# Exploring an antibody interface with a MarR family regulator

The target is a MarR family transcriptional regulator from Microbacteriaceae, possibly a single domain of it. The binder is an antibody Fv.

Target sequence: MDTLPQVDALRGVSRSAFGQSYRLELMLAIARSEDGLCTLTELAQQTGVAMSSLQRPFQSLVDVGLISPVPDADSRYRYFLRNPSAAWTWAVELASAAQAR

Starting design: VH: DVQLQESGPSLVKPSQTLSLTCSVTGDSIAGKIWSWIRKFPGNRLEYMGYVYTEDISYYNPSLKSRISITRDTSKNQYYLDLNSVTTEDTATYYCANNDLDYWGQGTLVTVSA VL: DIVLTQSPATLSVTPGNSVSLSCRASQSVDKYLHWYQQKSHESPRLLIKFATELVSGIPSRFSGSGSGTDFTLSINSVETEDFGMYFCQQSVIRPRTFGGGTKLEIK

Backbone model:
Amino acid sequence: MDTLPQVDALRGVSRSAFGQSYRLELMLAIARSEDGLCTLTELAQQTGVAMSSLQRPFQSLVDVGLISPVPDADSRYRYFLRNPSAAWTWAVELASAAQAR
Amino acid sequence: DVQLQESGPSLVKPSQTLSLTCSVTGDSIAGKIWSWIRKFPGNRLEYMGYVYTEDISYYNPSLKSRISITRDTSKNQYYLDLNSVTTEDTATYYCANNDLDYWGQGTLVTVSA
Amino acid sequence: DIVLTQSPATLSVTPGNSVSLSCRASQSVDKYLHWYQQKSHESPRLLIKFATELVSGIPSRFSGSGSGTDFTLSINSVETEDFGMYFCQQSVIRPRTFGGGTKLEIK
């Protein structure tokens, strides 16, 4: 079976929960980081979503404090730290709900 | 400007632990990511990993069971420990900043009986 | 891991001639491919970032091109100071990986 309808359901739930199509996929990828550090380039590769489509939801996560920039300024390796939050668990629950649709 | 300098033994016996220190001057190591890289005799470079905090480090999966990278902010130093070395670990070891644009001079470590 | 394959392994050139060095990635790295030079007894030196951006202080005879999986470092009119090793490096996903290198040597 093609997984495209499941991706559409995930994005539909993401729009309902956050107003952003790609935010849920992005949060799931960040939640899976082993050391809690992430970069936008790595997340784009992991999700298969164009980086331009991830910039707004990524900034939203920074703005609400779910991820924080590491103050180690260079344009090539801009790491962000995943902060502890129930939001990560909720993202997994939302993905499960999307799958049941 | 940031300067990095590796120090440690140049000869290590097989099965022992290779331990190196990187001393950083010109910047504090706190709040930043610091790297170890090695270059094998055939000119192959391998990114070994980094340290960010006492709780956050990254290790190349090829080394994960054998490697530890730690830091001491009071000494402004960070460290490489590579366990159970073999002759295949003979390499020049470099410390470097996160962006890999400031490197130490490198230190050759030979693993030999 | 993303494998970066550099060719040729060795390139012999007479000073004054131009050369191109190849780097091929096992999967797309978009523009996140960087070039380093390492001369004998020195640490690596960043030349090109993001495939095409010349680093401040690097001579304009160096240039980079490509995106995705195929990348080229070009040196117009090679000078004697340019001999040494050249490595490509990707910054898309961890672990960061380097190519196997191209040795540029005098013919």

The site combines acidic Asp35 and Glu42, hydrophobic Leu37, Val70 and Leu81, and a loop bearing Arg76, Tyr77 and Tyr79. Target residues have no prefix, while H: and L: mark the binder's heavy and light chains, each numbered sequentially. All structures and changes in binding here come from computation, not measurement.

Each mutant is made from the best design so far and compared with it. Mutations carry forward only where stated.

## H:Tyr52 to Asp, H:Asp99 to Ser, H:Leu100 to Phe

H:Tyr52 rests on Leu37 and Val70, the H:Asp99 backbone hydrogen-bonds to Arg76, and H:Leu100 grazes Arg76 and Tyr77. What happens when all three change?

Prediction: The mutant ranks far worse and cannot be placed reliably. One plausible cause is putting a charge against hydrophobic residues.

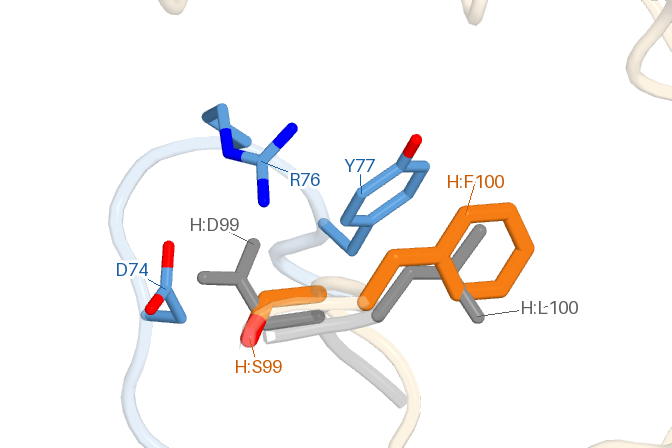
H:Asp99 to Ser and H:Leu100 to Phe, overlaid on the earlier pose, with old side chains gray, new ones orange, and target Asp74, Arg76 and Tyr77 blue. Dashes in these pictures mark polar contacts in a single prediction; the text goes by what most predictions agree on, which may be fewer bonds.

## H:Asp101 to Lys, L:Phe50 to Leu

H:Asp101 has no steady target contact, while L:Phe50 lies against Arg76. How does this pair fare?

Prediction: The mutations are predicted to be tolerated, leaving the ranking about the same. Leucine still meets Arg76, and the lysine finds no steady partner.

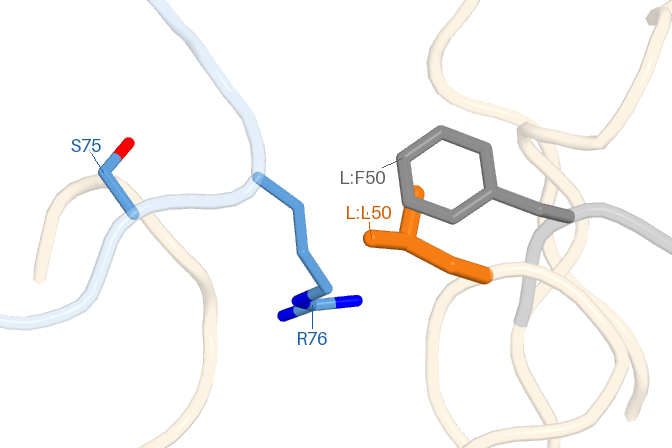
L:Phe50 to Leu beside Ser75 and Arg76.

## H:Tyr50 to Pro, H:Tyr58 to Gly, L:Ser28 to Thr, L:Ile93 to Pro

H:Tyr50 hydrogen-bonds to Asp35 and contacts Leu37 and Tyr79, while H:Tyr58 brushes Asp35. The L:Ser28 backbone bonds to Gln45, and L:Ile93 touches Glu42 and Gln45. What follows from replacing them?

Prediction: This mutant ranks far worse, with no dependable pose. Prolines and glycine may disturb the shapes of the binding loops.

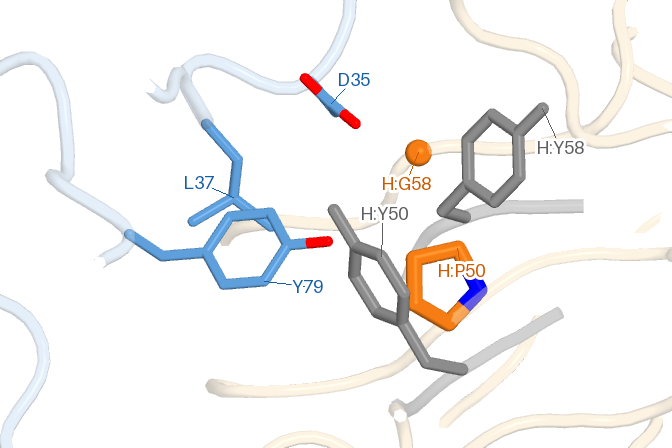
H:Tyr50 to Pro and H:Tyr58 to Gly near Asp35, Leu37 and Tyr79.

## H:Tyr52 to Arg, L:Ser28 to Glu, L:Phe50 to Leu

H:Tyr52 covers Leu37 and Val70, L:Ser28 bonds to Gln45, and L:Phe50 meets Arg76. How does the site respond?

Prediction: The combination is predicted to be very damaging, and its placement is uncertain. Charge at H:52 is again a suspect.

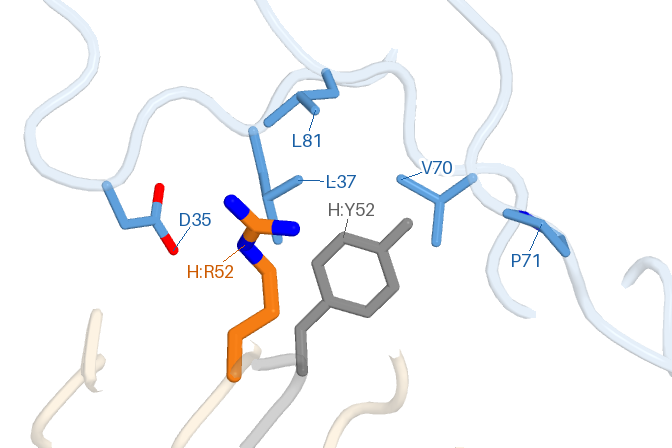
H:Tyr52 to Arg with Leu37, Val70 and Leu81.

## H:Tyr52 to Leu, L:Arg94 to Lys

H:Tyr52 sits on Leu37 and Val70. L:Arg94 forms salt bridges with Asp35 and Glu42, bonds to the Leu37 backbone and touches Tyr79. What do these smaller replacements do?

Prediction: The modelled interface deteriorates. Leucine keeps only Val70, and lysine loses Glu42 and Tyr79. Either loss could contribute.

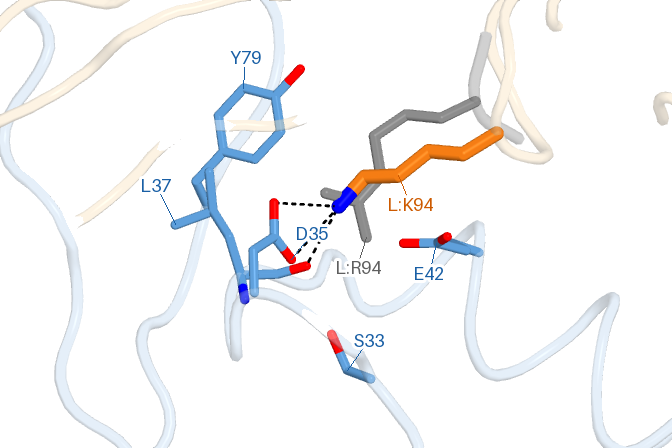
L:Arg94 to Lys among Asp35, Leu37, Glu42 and Tyr79.

## H:Tyr50 to Met, H:Ser57 to Ala, L:Val92 to Ile

H:Tyr50 contacts Asp35, Leu37 and Tyr79, H:Ser57 skims Asp35, and the L:Val92 backbone bonds to Thr41 and Glu42. What comes of making them less polar?

Prediction: The mutant ranks better, and all three mutations carry forward. Methionine keeps only Tyr79, L:Ile92 reaches Gln45, and H:Tyr52 and H:Ile56 gain Leu81. The new packing may outweigh the lost hydrogen bonds.

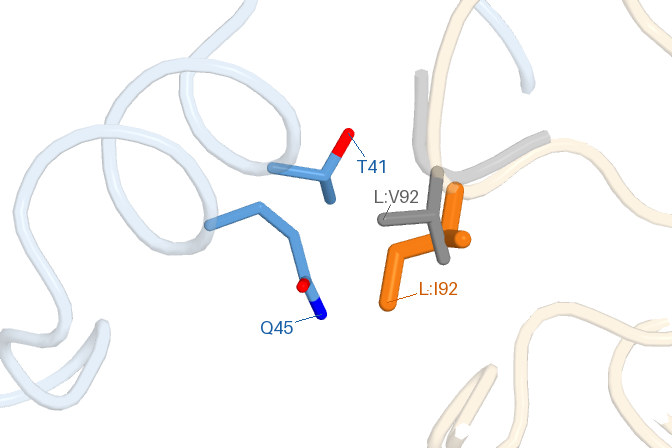
L:Val92 to Ile beside Thr41 and Gln45.

## H:Ile56 to Val, H:Asn98 to Ile

H:Ile56 lies on Leu37 and Leu81, and H:Asn98 hydrogen-bonds to the Tyr77 backbone. Which way does the ranking move?

Prediction: The pair is predicted to be harmful. Valine keeps both contacts and H:Ile98 meets Tyr79, but the backbone bond disappears, and L:His34 and L:Tyr36 release Arg76. Those losses may go uncompensated here.

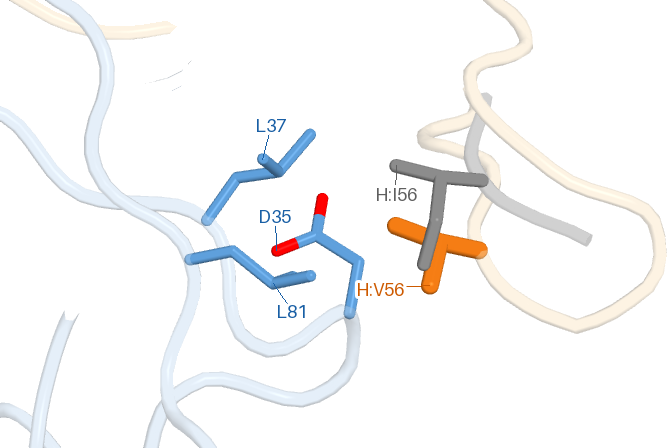
H:Ile56 to Val near Asp35, Leu37 and Leu81.

## H:Asn98 to Ile, L:Asp30 to Asn, L:Ile93 to Leu, L:Arg94 to Lys

H:Asn98 bonds to Tyr77, L:Asp30 lacks a steady partner, L:Ile93 touches Glu42 and Gln45, and L:Arg94 bridges Asp35 and Glu42. How do two familiar mutations behave in new company?

Prediction: The modelled interface improves, and all four are kept. H:Ile98 meets Tyr79, L:Leu93 touches Gln45 and Gln46, and lysine now holds both salt bridges. H:Lys32 also pairs with Asp74. Context appears to matter, though no single mutation can take the credit.

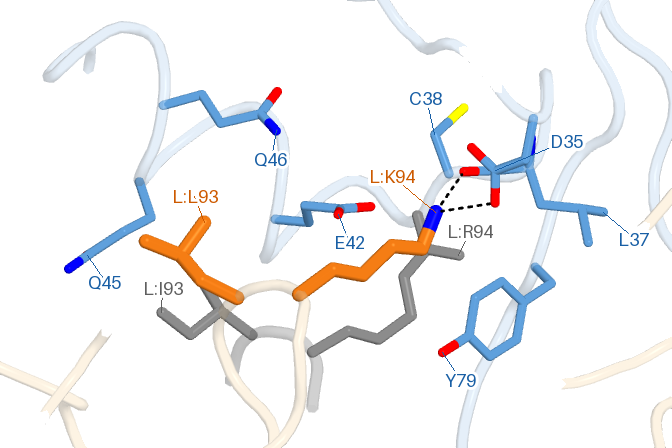
L:Arg94 to Lys and L:Ile93 to Leu with Asp35, Glu42, Gln45 and Gln46.

## L:Gln27 to Ser, L:Lys94 to Met

L:Gln27 hydrogen-bonds to Gln45, and L:Lys94 pairs with Asp35 and Glu42. What if one shortens and the other turns neutral?

Prediction: The result ranks far worse, and no trustworthy pose emerges. Losing the positive charge between two acids is the likeliest explanation.

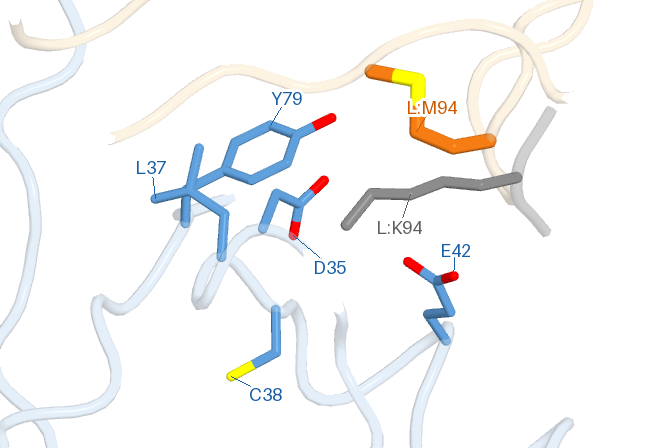
L:Lys94 to Met near Asp35, Leu37 and Glu42.

## H:Asp101 to Asn, L:Tyr32 to Asn

H:Asp101 now forms a salt bridge with Arg76, while L:Tyr32 leans on Thr41 and hydrogen-bonds to it. How do asparagines compare?

Prediction: They are predicted to be very harmful. H:Asn101 loses Arg76, L:Asn32 hardly reaches Thr41, and H:Lys32 leaves Asp72 and Asp74. Both chains seem to lose support.

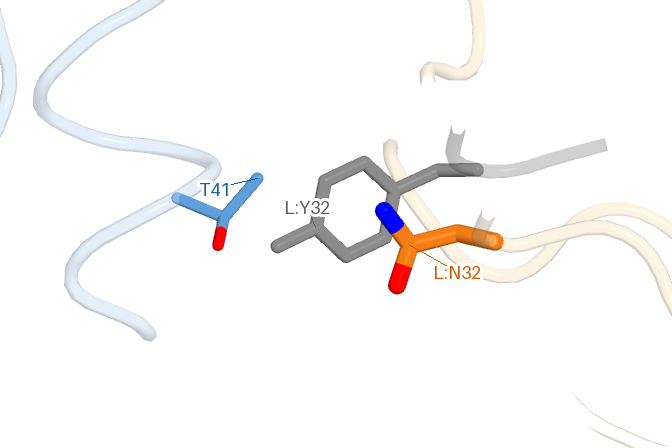
L:Tyr32 to Asn beside Thr41.

## H:Ile33 to Thr, L:Tyr32 to Leu

H:Ile33 nestles against Leu37, Val70 and Tyr79, and L:Tyr32 holds Thr41. What happens when one gains a hydroxyl and the other loses it?

Prediction: The modelled interface deteriorates sharply. Threonine bonds to Asp72 instead, and leucine leaves Thr41 to graze Arg76 and Tyr77. The new bonds apparently cannot replace the lost contacts.

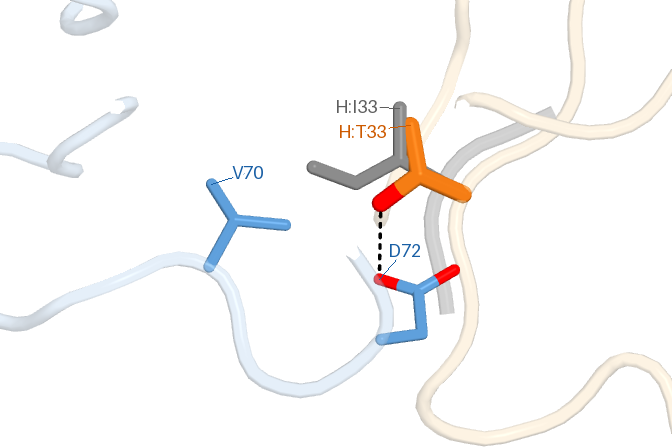
H:Ile33 to Thr near Val70 and Asp72, with the old binder overlaid on the new pose.

## H:Ile56 to Val, L:Lys31 to Asn, L:Arg96 to Met

H:Ile56 contacts Leu37 and Leu81, L:Lys31 has no steady partner, and L:Arg96 hydrogen-bonds to Tyr79. What is the combined effect?

Prediction: The set is predicted to be harmless but brings no clear gain. Valine retains its contacts, while methionine only brushes Tyr79, suggesting that hydrogen bond is dispensable here.

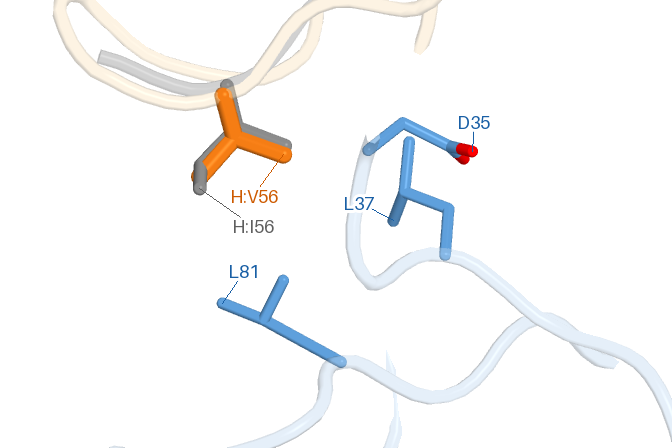
H:Ile56 to Val with Asp35, Leu37 and Leu81.

## H:Ile56 to Val, L:Lys49 to Arg

H:Ile56 touches Leu37 and Leu81, and framework residue L:Lys49 presses against the likewise positive Arg76. What do two conservative mutations change?

Prediction: They are predicted to be advantageous, and both carry forward. Arginine stays near Arg76 without pressing on it, L:Glu53 gains a salt bridge to Arg76, and H:Tyr52 regains Leu81. Better charge pairing may help, though neither mutation is tested alone.

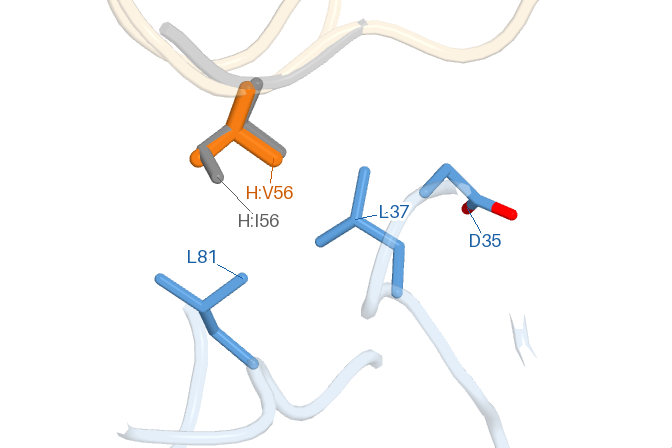
H:Ile56 to Val alongside Asp35, Leu37 and Leu81.

## H:Tyr52 to Leu, H:Asp99 to Leu, L:Ile92 to Val

H:Tyr52 spans Leu37, Val70 and Leu81, H:Asp99 bonds to Ser75 and the Arg76 backbone, and L:Ile92 touches Thr41 and Gln45. How do aliphatic replacements fare?

Prediction: The mutant ranks far worse. Valine preserves its contacts, but H:Leu52 keeps only Val70, and H:Leu99 meets Asp74 and Tyr77 without hydrogen bonds. The heavy-chain losses probably dominate.

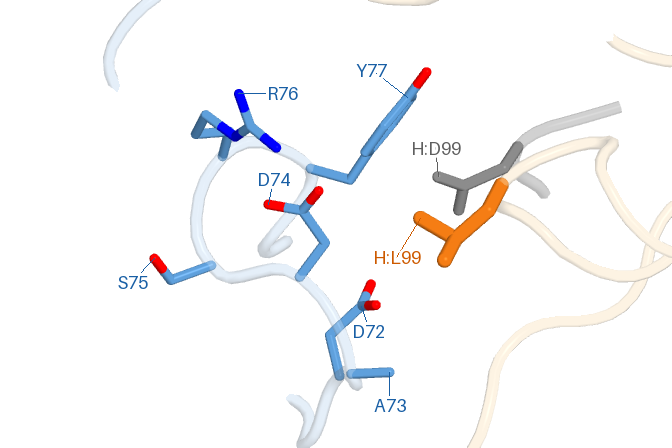
H:Asp99 to Leu beside Asp74, Ser75, Arg76 and Tyr77.

## H:Gly31 to Leu, H:Tyr52 to Phe, H:Ala57 to Asn, L:Arg96 to Leu

H:Gly31 skims Val70 through Asp72, H:Tyr52 covers the hydrophobic patch, H:Ala57 grazes Asp35, and L:Arg96 bonds to Tyr79. Where does this mutant land?

Prediction: The modelled interface deteriorates greatly. Phenylalanine misses Leu37, and light-chain hydrogen bonds to Thr41, Tyr77 and Tyr79 vanish. The contacts do not single out a cause.

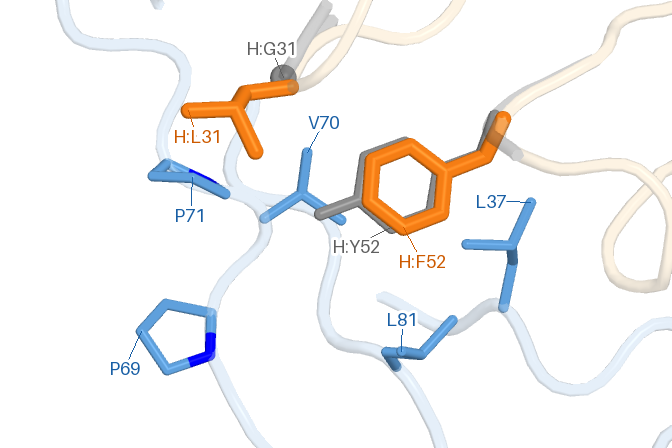
H:Tyr52 to Phe and H:Gly31 to Leu near Leu37, Val70, Pro71 and Leu81.

## H:Tyr58 to Gly, L:Phe50 to Thr, L:Leu93 to Phe

H:Tyr58 rests on Asp35, L:Phe50 on Arg76 and Tyr77, and L:Leu93 on Gln45. What follows from removing two rings and adding another?

Prediction: The exchange is predicted to be highly damaging. L:Phe93 keeps Gln45, but glycine and threonine scarcely reach the target, and H:Tyr52 and H:Val56 lose Leu37. Reduced packing is the probable cost.

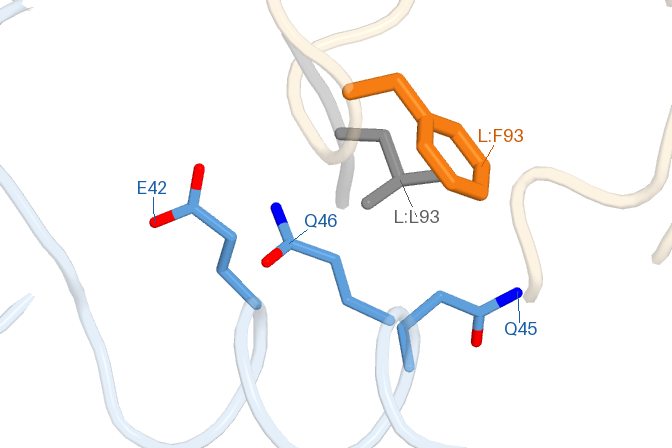
L:Leu93 to Phe with Glu42, Gln45 and Gln46.

## What this target wants from a binder

The best design overall ranks far better than the start. It carries H:Tyr50 to Met, H:Ile56 to Val, H:Ser57 to Ala, H:Asn98 to Ile, L:Asp30 to Asn, L:Lys49 to Arg, L:Val92 to Ile, L:Ile93 to Leu and L:Arg94 to Lys.

Final design: VH: DVQLQESGPSLVKPSQTLSLTCSVTGDSIAGKIWSWIRKFPGNRLEYMGMVYTEDVAYYNPSLKSRISITRDTSKNQYYLDLNSVTTEDTATYYCANIDLDYWGQGTLVTVSA VL: DIVLTQSPATLSVTPGNSVSLSCRASQSVNKYLHWYQQKSHESPRLLIRFATELVSGIPSRFSGSGSGTDFTLSINSVETEDFGMYFCQQSILKPRTFGGGTKLEIK

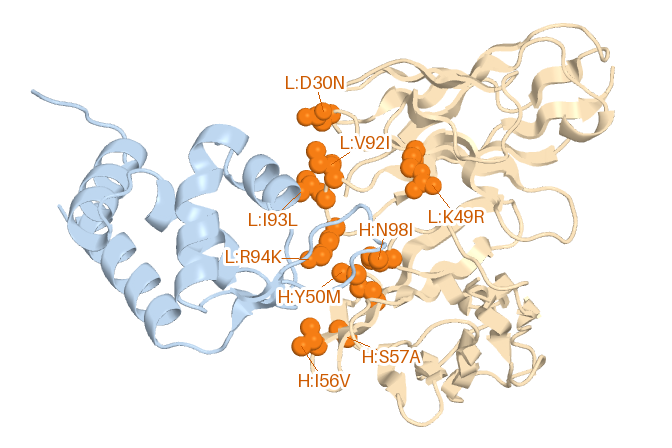
The final complex, with the target pale blue, the binder pale orange, and side chains that differ from the start as orange spheres.

Because mutations always come in groups, preferences at single positions are inferences. The predictions favor hydrophobic cover for Leu37, Val70, Tyr79 and Leu81, supplied by H:Ile33, H:Met50, H:Tyr52, H:Val56 and H:Ile98. They also favor a positive side chain at L:94 between Asp35 and Glu42, tyrosine at L:32 against Thr41, and aliphatic residues at L:92 and L:93 beside Gln45. Around Arg76 and Tyr77, they favor acidic partners such as H:Asp99 and L:Glu53, with a sizeable hydrophobic residue at L:50.

The predictions disfavor mutants that neutralize L:94, put prolines at contact positions, or replace H:Ile33, H:Tyr58, H:Asp99 or L:Tyr32. H:Tyr52 has the most consistent case for being left alone, since every mutant that replaces it ranks worse, even with phenylalanine.